Editing a minibinder against small nuclear ribonucleoprotein E

The binder covers a largely hydrophobic surface on small nuclear ribonucleoprotein E from flowering plants (Mesangiospermae). This surface comprises the edge of a β-sheet, the neighboring sheet face, one side of a helix and nearby loops, with charged residues scattered among the nonpolar ones.

Target sequence: MASTKVQRIMTQPINLIFRFLQSKARIQIWLFEQKDLRIEGRIIGFDEYMNLVLDEAEEINIKKDTRKSLGRILLKGDNITLMMNTGK

The starting minibinder, 74 residues long: EEKEIDYEKLEEIKEEIKKELEKRGGKNSDIAMFRFRKDGLVFLIVSTDGISSEEIEEVFEEYLEEIKKAAGLQ

Structure prediction before any mutation:
Amino acid sequence: MASTKVQRIMTQPINLIFRFLQSKARIQIWLFEQKDLRIEGRIIGFDEYMNLVLDEAEEINIKKDTRKSLGRILLKGDNITLMMNTGK
Amino acid sequence: EEKEIDYEKLEEIKEEIKKELEKRGGKNSDIAMFRFRKDGLVFLIVSTDGISSEEIEEVFEEYLEEIKKAAGLQ
């Protein structure tokens, strides 16, 4: 159940996520509870709950300095803490 | 516990982050929104030019505890 306050907060991120989708920006995503892991990819779809479909996705282990190709994935919005453009 | 979200403080923090990014060389910084779930997770979307994602991470880390408190996660 979504509250009215939550819906209002969601308006600005939808616009910014849509901008990322339109520009095909490669986005790096932090997972709140997994400090050593990042997900990178291009957003090709999303919903009002911030679940993302990422294409060309990679799992990045910053402690081991490794990358693992994931292809196209669904990323559940529940664990997203930070999303930022990588400049690519 | 969701009712303890301090939206005014969160807006202040967003402005502080924007200023810090600009001090580090960021241009056209745009910071969108906090998303809160039943677990109180904080969600930030940062778009800025002129600085690296590593610098964005450093700024975010400086404010993380303040964000959690304003969002009722403590």
């Amino acid at each position: 159940m979504a509250s009215t306050k939550v819906q209002r907060i969601m308006t600005q991120p939808i616009n910014l996520i849509f901008r990322f989708l339109q520009s095909k920006a490669r986005i790096q995503i932090w997972l709140f509870e997994q400090k050593d892991l990042r997900i990178e990819g291009r957003i090709i779809g999303f919903d009002e709950y911030m679940n993302l479909v990422l294409d060309e996705a990679e799992e990045i282990n910053i402690k081991k300095d490794t990358r693992k190709s994931l292809g196209r994935i669904l990323l559940k919005g529940d664990n997203i803490t930070l999303m930022m453009n990588t400049g690519k | 516990e969701e009712k303890e979200i301090d939206y005014e403080k969160l807006e202040e923090i967003k402005e502080e982050i924007k200023k810090e990014l600009e001090k580090r060389g960021g241009k056209n910084s745009d910071i969108a929104m906090f998303r809160f779930r039943k677990d109180g997770l904080v969600f930030l979307i940062v778009s800025t030019d002129g600085i690296s994602s590593e610098e964005i991470e450093e700024v975010f880390e400086e404010y993380l505890e303040e964000i959690k408190k304003a969002a009722g996660l403590q």

All structures and binding effects here are computational predictions, and none comes from an experiment. Each round edits the incumbent, meaning the best design so far. Edited residues always belong to the binder, and target residues are labelled as such.

1. What does E57→D do to a helix 2 glutamate that rests against target W30 and M84 and forms a salt bridge with target R38? Result: The edit is predicted to be neutral, and the incumbent stays. Aspartate keeps the contacts with target W30 and R38 but loses target M84, suggesting that charge matters more here than reach.

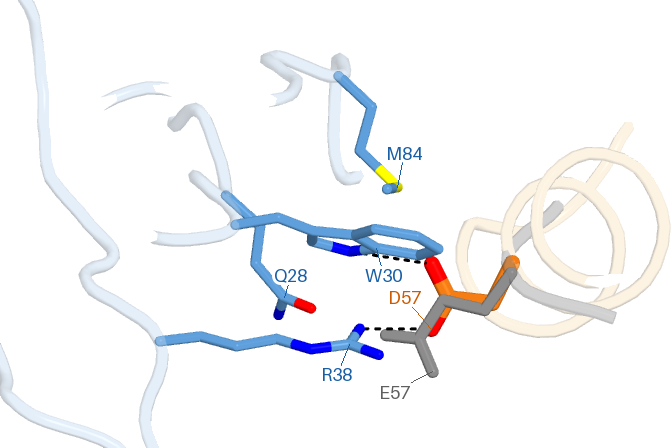
E57→D is shown with the old side chain in gray, the new one in orange, and target Q28, W30, R38 and M84 in blue. Throughout, dashed lines are the polar contacts of just the one model drawn; the text follows the consensus of the predictions, so the two can differ.

2. How does V46→P fare in strand 2, where valine's backbone hydrogen-bonds to that of target M83? Result: It is expected to reduce affinity and is dropped. No reliable bound arrangement emerges. Proline lacks a backbone NH and fits β-strands poorly, so it probably disturbs the pairing with the target's sheet.

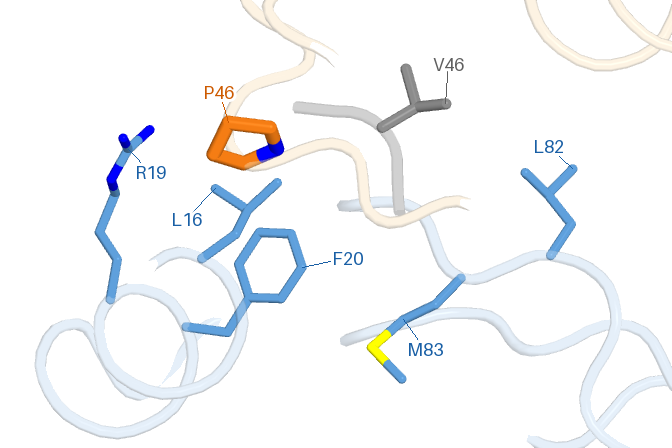
V46→P is laid onto the earlier design's pose, beside target F20, L82 and M83.

3. What follows from L44→V + F60→Y, when L44 pairs with the backbone of target T81 and M83, and F60 in helix 2 touches target W30, T81 and L82? Result: The pair is favored by the calculation and becomes the incumbent. V44 keeps the backbone bonds and adds contact with target L82, while Y60 stays against target W30 and L82. Elsewhere, binder L41 reaches target T81, and binder R37 loses its salt bridge to target D78. Better packing around target L82 may explain the gain, but neither edit can be credited alone.

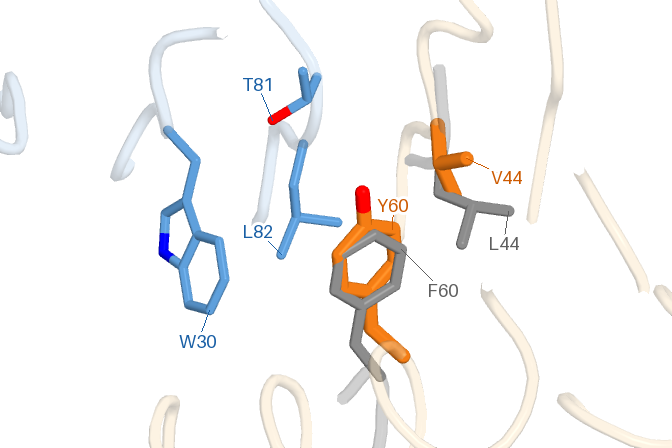
L44→V + F60→Y appears with target W30, T81 and L82.

4. What about V46→Y + I56→V, changing the strand partner of target M83 and a helix 2 residue lying against target M84? Result: Together they are predicted to be severely damaging, and neither is kept. The binder cannot be placed with confidence. Tyrosine may crowd the paired strands, though the shorter side chain at 56 could also contribute.

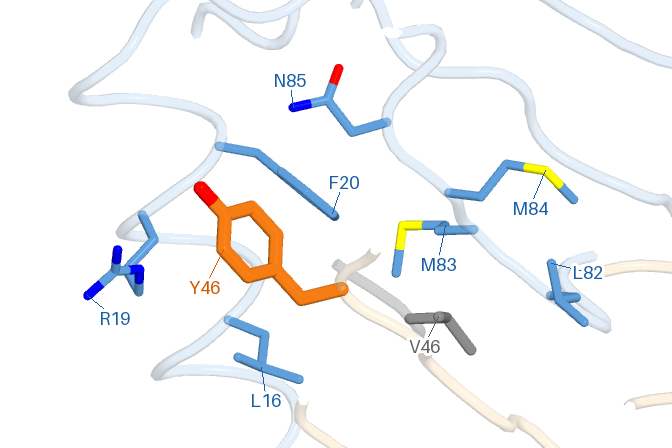
V46→Y is shown among target L16, F20, L82, M83 and N85.

5. Does K14→A matter, given that this helix 1 lysine has no consistent target contact? Result: Alanine is predicted to be tolerated, without displacing the incumbent. It touches target M10, binder E11 pairs with target R8, and binder D30 and I31 hydrogen-bond to target T11. These additions bring no clear benefit.

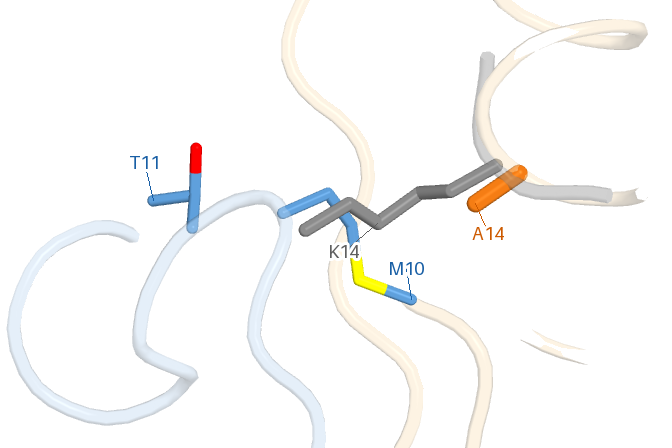
K14→A sits beside target M10 and T11.

6. What happens with E11→D, at another helix 1 position lacking a steady target partner? Result: The prediction is neutral, so E11 remains. Aspartate also finds no lasting contact, which probably explains the indifference.

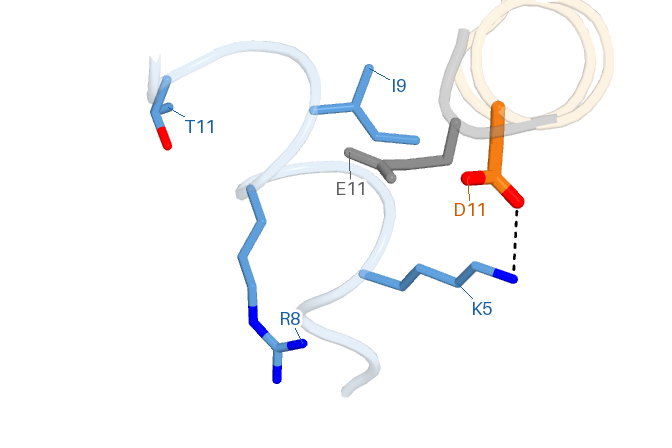
E11→D is drawn with target K5, R8, I9 and T11.

7. How does F36→T + V42→I play out, with F36 in strand 1 against target M50, G77 and D78, and V42 in strand 2 grazing target T81? Result: Affinity is expected to stay about the same, and the incumbent holds. T36 retains only target D78, while I42 still just brushes target T81. The aromatic ring seems dispensable, unless the edits offset each other.

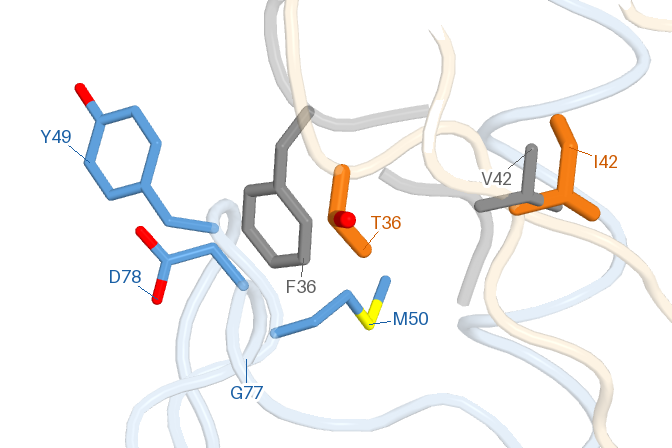
F36→T + V42→I appears with target Y49, M50, G77 and D78.

8. What does I45→F do in strand 2, where isoleucine nestles among target P13, L16, I17, F20 and M83? Result: The calculation strongly disfavors it, so I45 stays. No dependable complex is modelled. The pocket between the target's helix and sheet likely has too little room for a rigid ring.

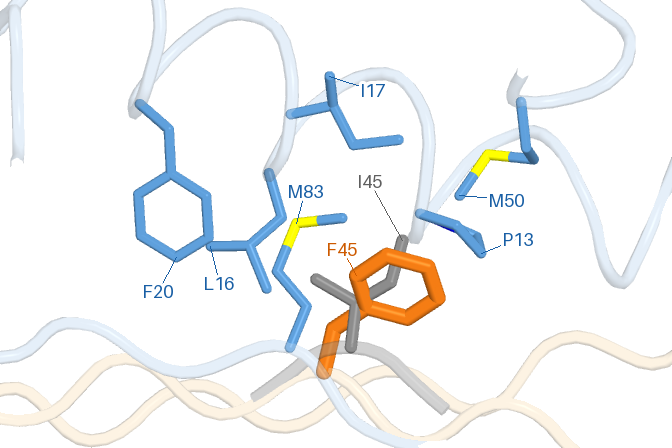
I45→F is shown among target P13, L16, I17, F20 and M83.

9. What comes of S53→Y, at a helix 2 serine touching target M84? Result: Predicted to be beneficial, this design takes over as incumbent. Tyrosine keeps target M84 and also reaches target Q28, N85 and T86, while binder T48 now bonds backbone to backbone with target N85. The ring plausibly covers sheet surface that serine leaves exposed.

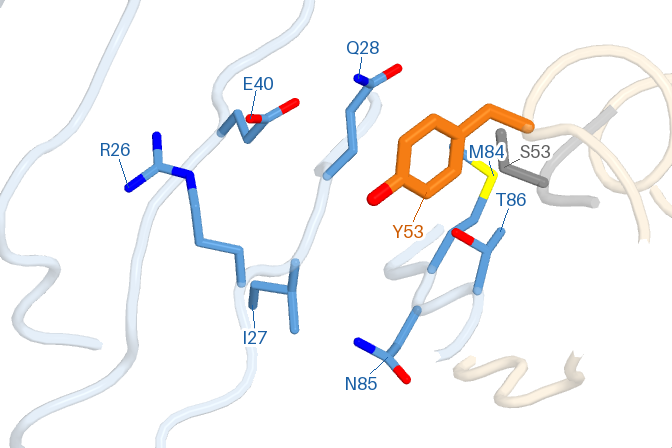
S53→Y is drawn with target Q28, M84, N85 and T86.

10. How does S47→A affect a strand 2 position resting against target F20? Result: A large reduction in affinity is expected, and serine is retained. Alanine still touches target F20. Elsewhere, the binder gains contacts with target M10 and T11 and loses ones with target Q12 and N85. These shifts do not explain so large a penalty.

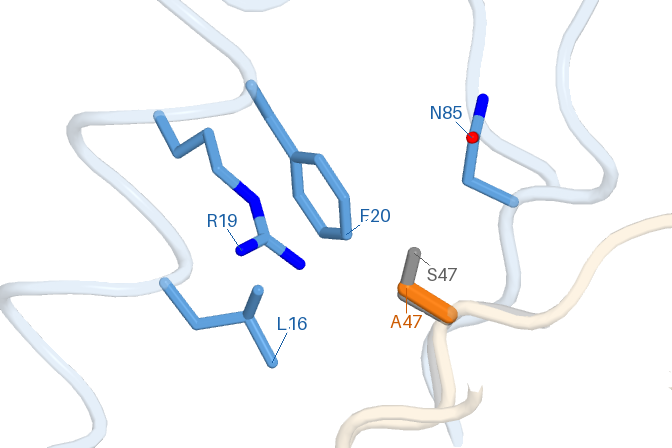
S47→A appears beside target L16, R19, F20 and N85.

11. What does F34→Q change in strand 1, where the ring meets target M10, P13 and M50? Result: Glutamine is predicted to be deleterious and is set aside. Of those partners it keeps only target P13, although binder F43 gains target I17. A polar amide is probably a poor substitute for a ring against methionines.

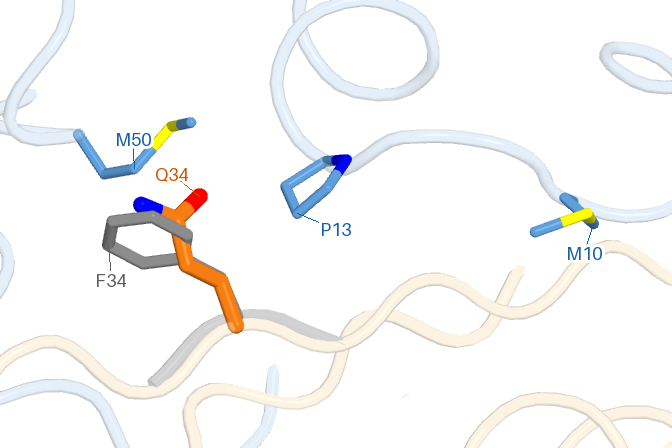
F34→Q is shown with target M10, P13 and M50.

12. How does I45→Y fare in the pocket formed by target P13, L16, I17, F20 and M83? Result: It is predicted to be highly damaging, leaving the incumbent in place. As with phenylalanine, no convincing placement is found, which strengthens the inference that aromatic rings do not fit.

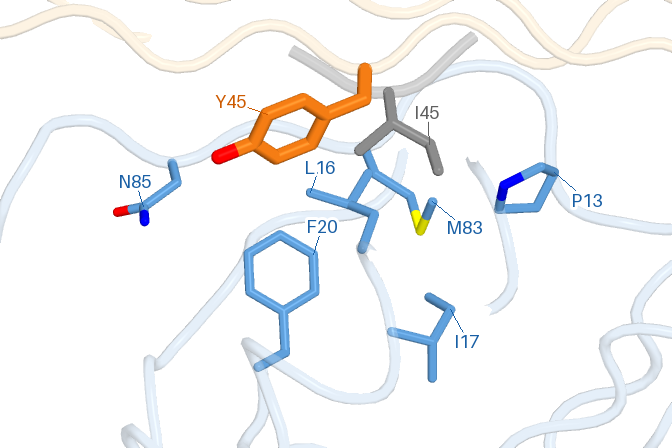
I45→Y is drawn among target P13, L16, I17, F20 and M83.

13. What about I51→Y, at a loop residue that only skims target T86? Result: This edit is heavily disfavored by the calculation and discarded. The bound arrangement becomes uncertain. The old contact offers little explanation, though isoleucine may support the binder's own fold.

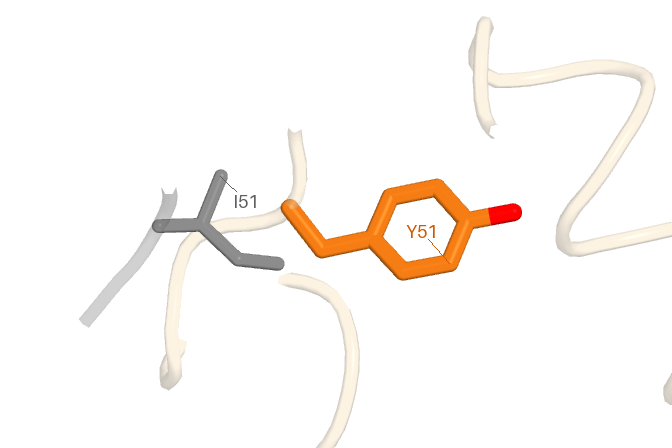
I51→Y is shown with no target residue near enough to draw.

14. What does V44→Q do where valine pairs with the backbone of target T81 and M83 and leans on target L82? Result: Affinity is expected to fall sharply, so V44 stays. The complex is no longer modelled reliably. Unlike leucine or valine, glutamine would put a polar group beside target L82, possibly unsettling the strand pairing.

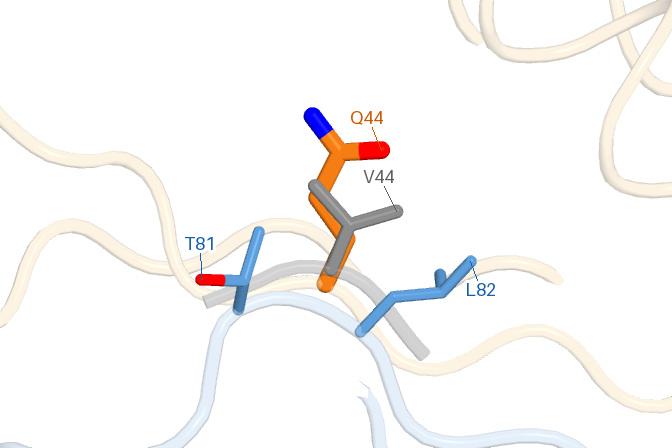
V44→Q sits next to target T81 and L82.

15. What follows from E57→R, replacing the glutamate that contacts target W30 and M84 and pairs with target R38? Result: The reversal is predicted to be strongly deleterious and is not kept. Arginine still touches target W30 but brings a positive charge close to target R38. Since aspartate is tolerated, trading attraction for repulsion is the likely cause.

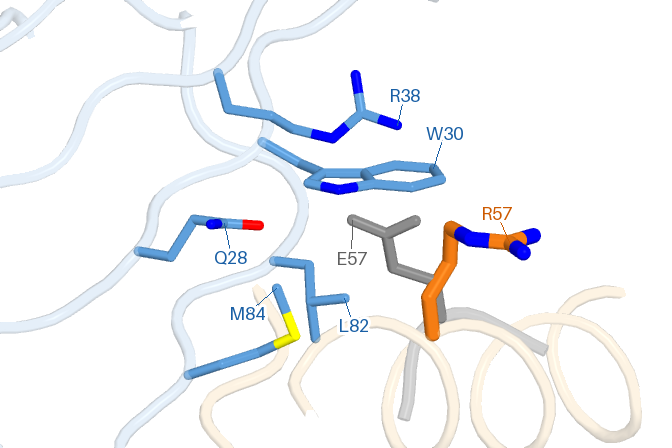
E57→R appears with target W30, R38 and M84.

16. How does L41→T play out in strand 2, where leucine lies against target F32 and D78? Result: The calculation disfavors it by a wide margin, and L41 remains. Threonine makes only glancing contact with target F32 and I80. Binder R37 regains its salt bridge with target D78, but this apparently cannot replace the lost hydrophobic packing.

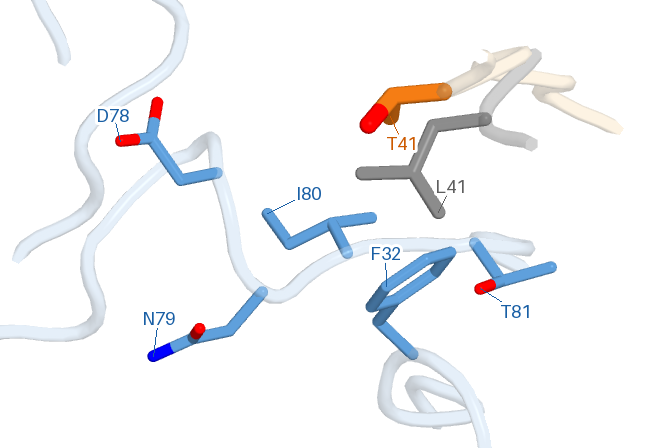
L41→T is shown beside target F32, D78 and I80.

17. What does E11→Y do at a helix 1 site with no persistent target contact? Result: It is expected to reduce affinity, so the incumbent stands. Tyrosine lies against target R8 and hydrogen-bonds to it, new contacts that leave the decline unexplained.

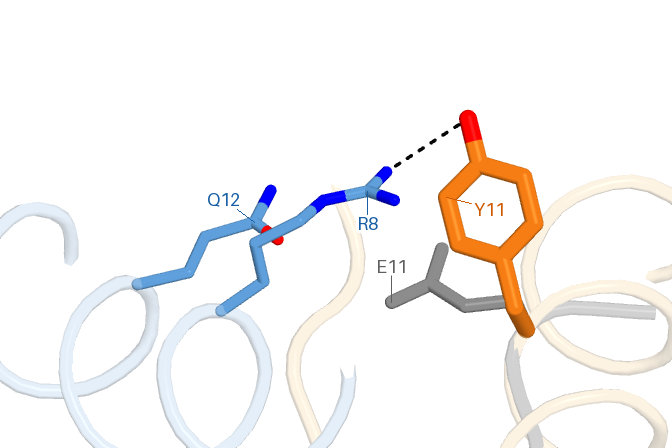
E11→Y is drawn with target R8 and Q12.

18. What happens with D30→F, where a strand 1 aspartate touches target L16 and forms a salt bridge with target R19? Result: Phenylalanine is predicted to be very damaging and is dropped. No trustworthy binding geometry emerges. Losing the charge pair, adding bulk, or both could be responsible.

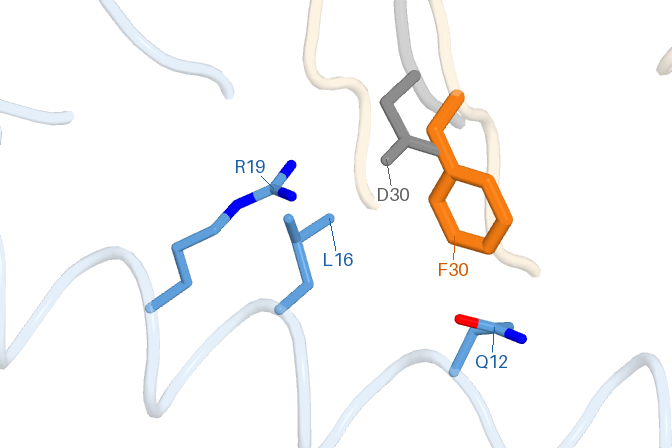
D30→F appears beside target Q12, L16 and R19.

19. How does V46→I fare, with valine now bonded to the backbone of target M83 and N85? Result: Isoleucine is expected to enhance affinity and joins the incumbent. It preserves those bonds and adds contact with target L82, although binder A32 loses target Q12 and binder Y53 loses target N85. A slightly larger β-branched residue probably fills space while keeping the strand's shape.

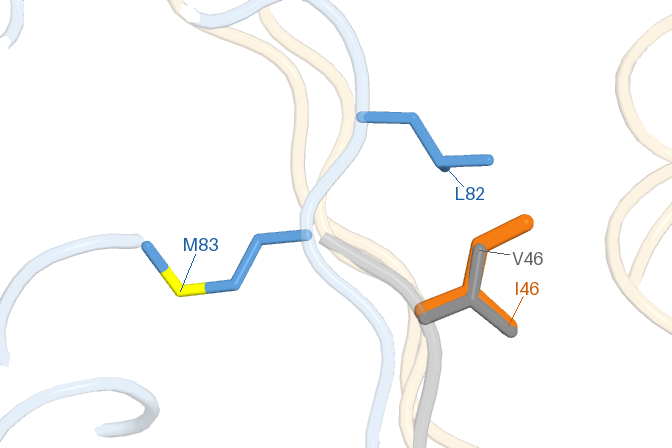
V46→I is shown with target L82 and M83.

The best design overall carries L44→V + V46→I + S53→Y + F60→Y. The calculation favors it far above the starting design, and its interface is predicted with confidence.

Final sequence: EEKEIDYEKLEEIKEEIKKELEKRGGKNSDIAMFRFRKDGLVFVIISTDGISYEEIEEVYEEYLEEIKKAAGLQ

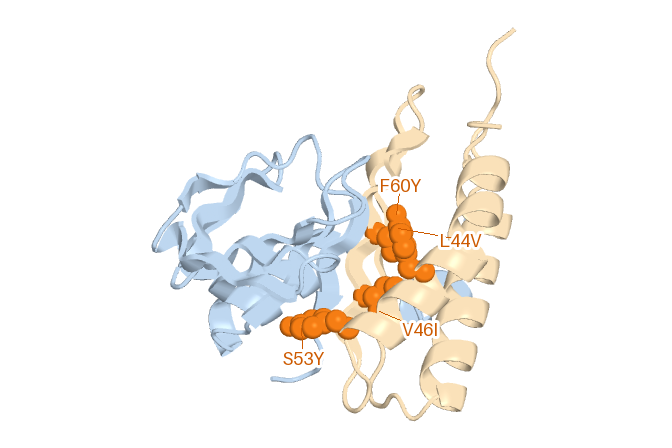
The whole final complex shows the target in pale blue and the binder in pale orange, with side chains that differ from the start as orange spheres.

What does this target want from a binder? The predictions favor a strand whose positions 44, 46 and 48 pair with the backbone of target T81, M83 and N85. Along it, they favor β-branched hydrophobic residues at 44 and 46 against target L82, isoleucine at 45 in the pocket beside the target's helix, and leucine at 41 against target F32. Serine is preferred to alanine at 47, for unclear reasons.

Around that strand, they favor aromatic rings on the binder: F34 near target P13 and M50, Y53 over target M84, and Y60 beside target W30, though the last is only assessed alongside V44. Acidic residues at binder 30 and 57 suit target R19 and R38.

On the binder, the predictions argue against proline at 46, aromatics at 30, 45 or 51, polar replacements at 34, 41 or 44, and positive charge at 57. Extra contacts from helix 1 bring no predicted gain in the edits tried.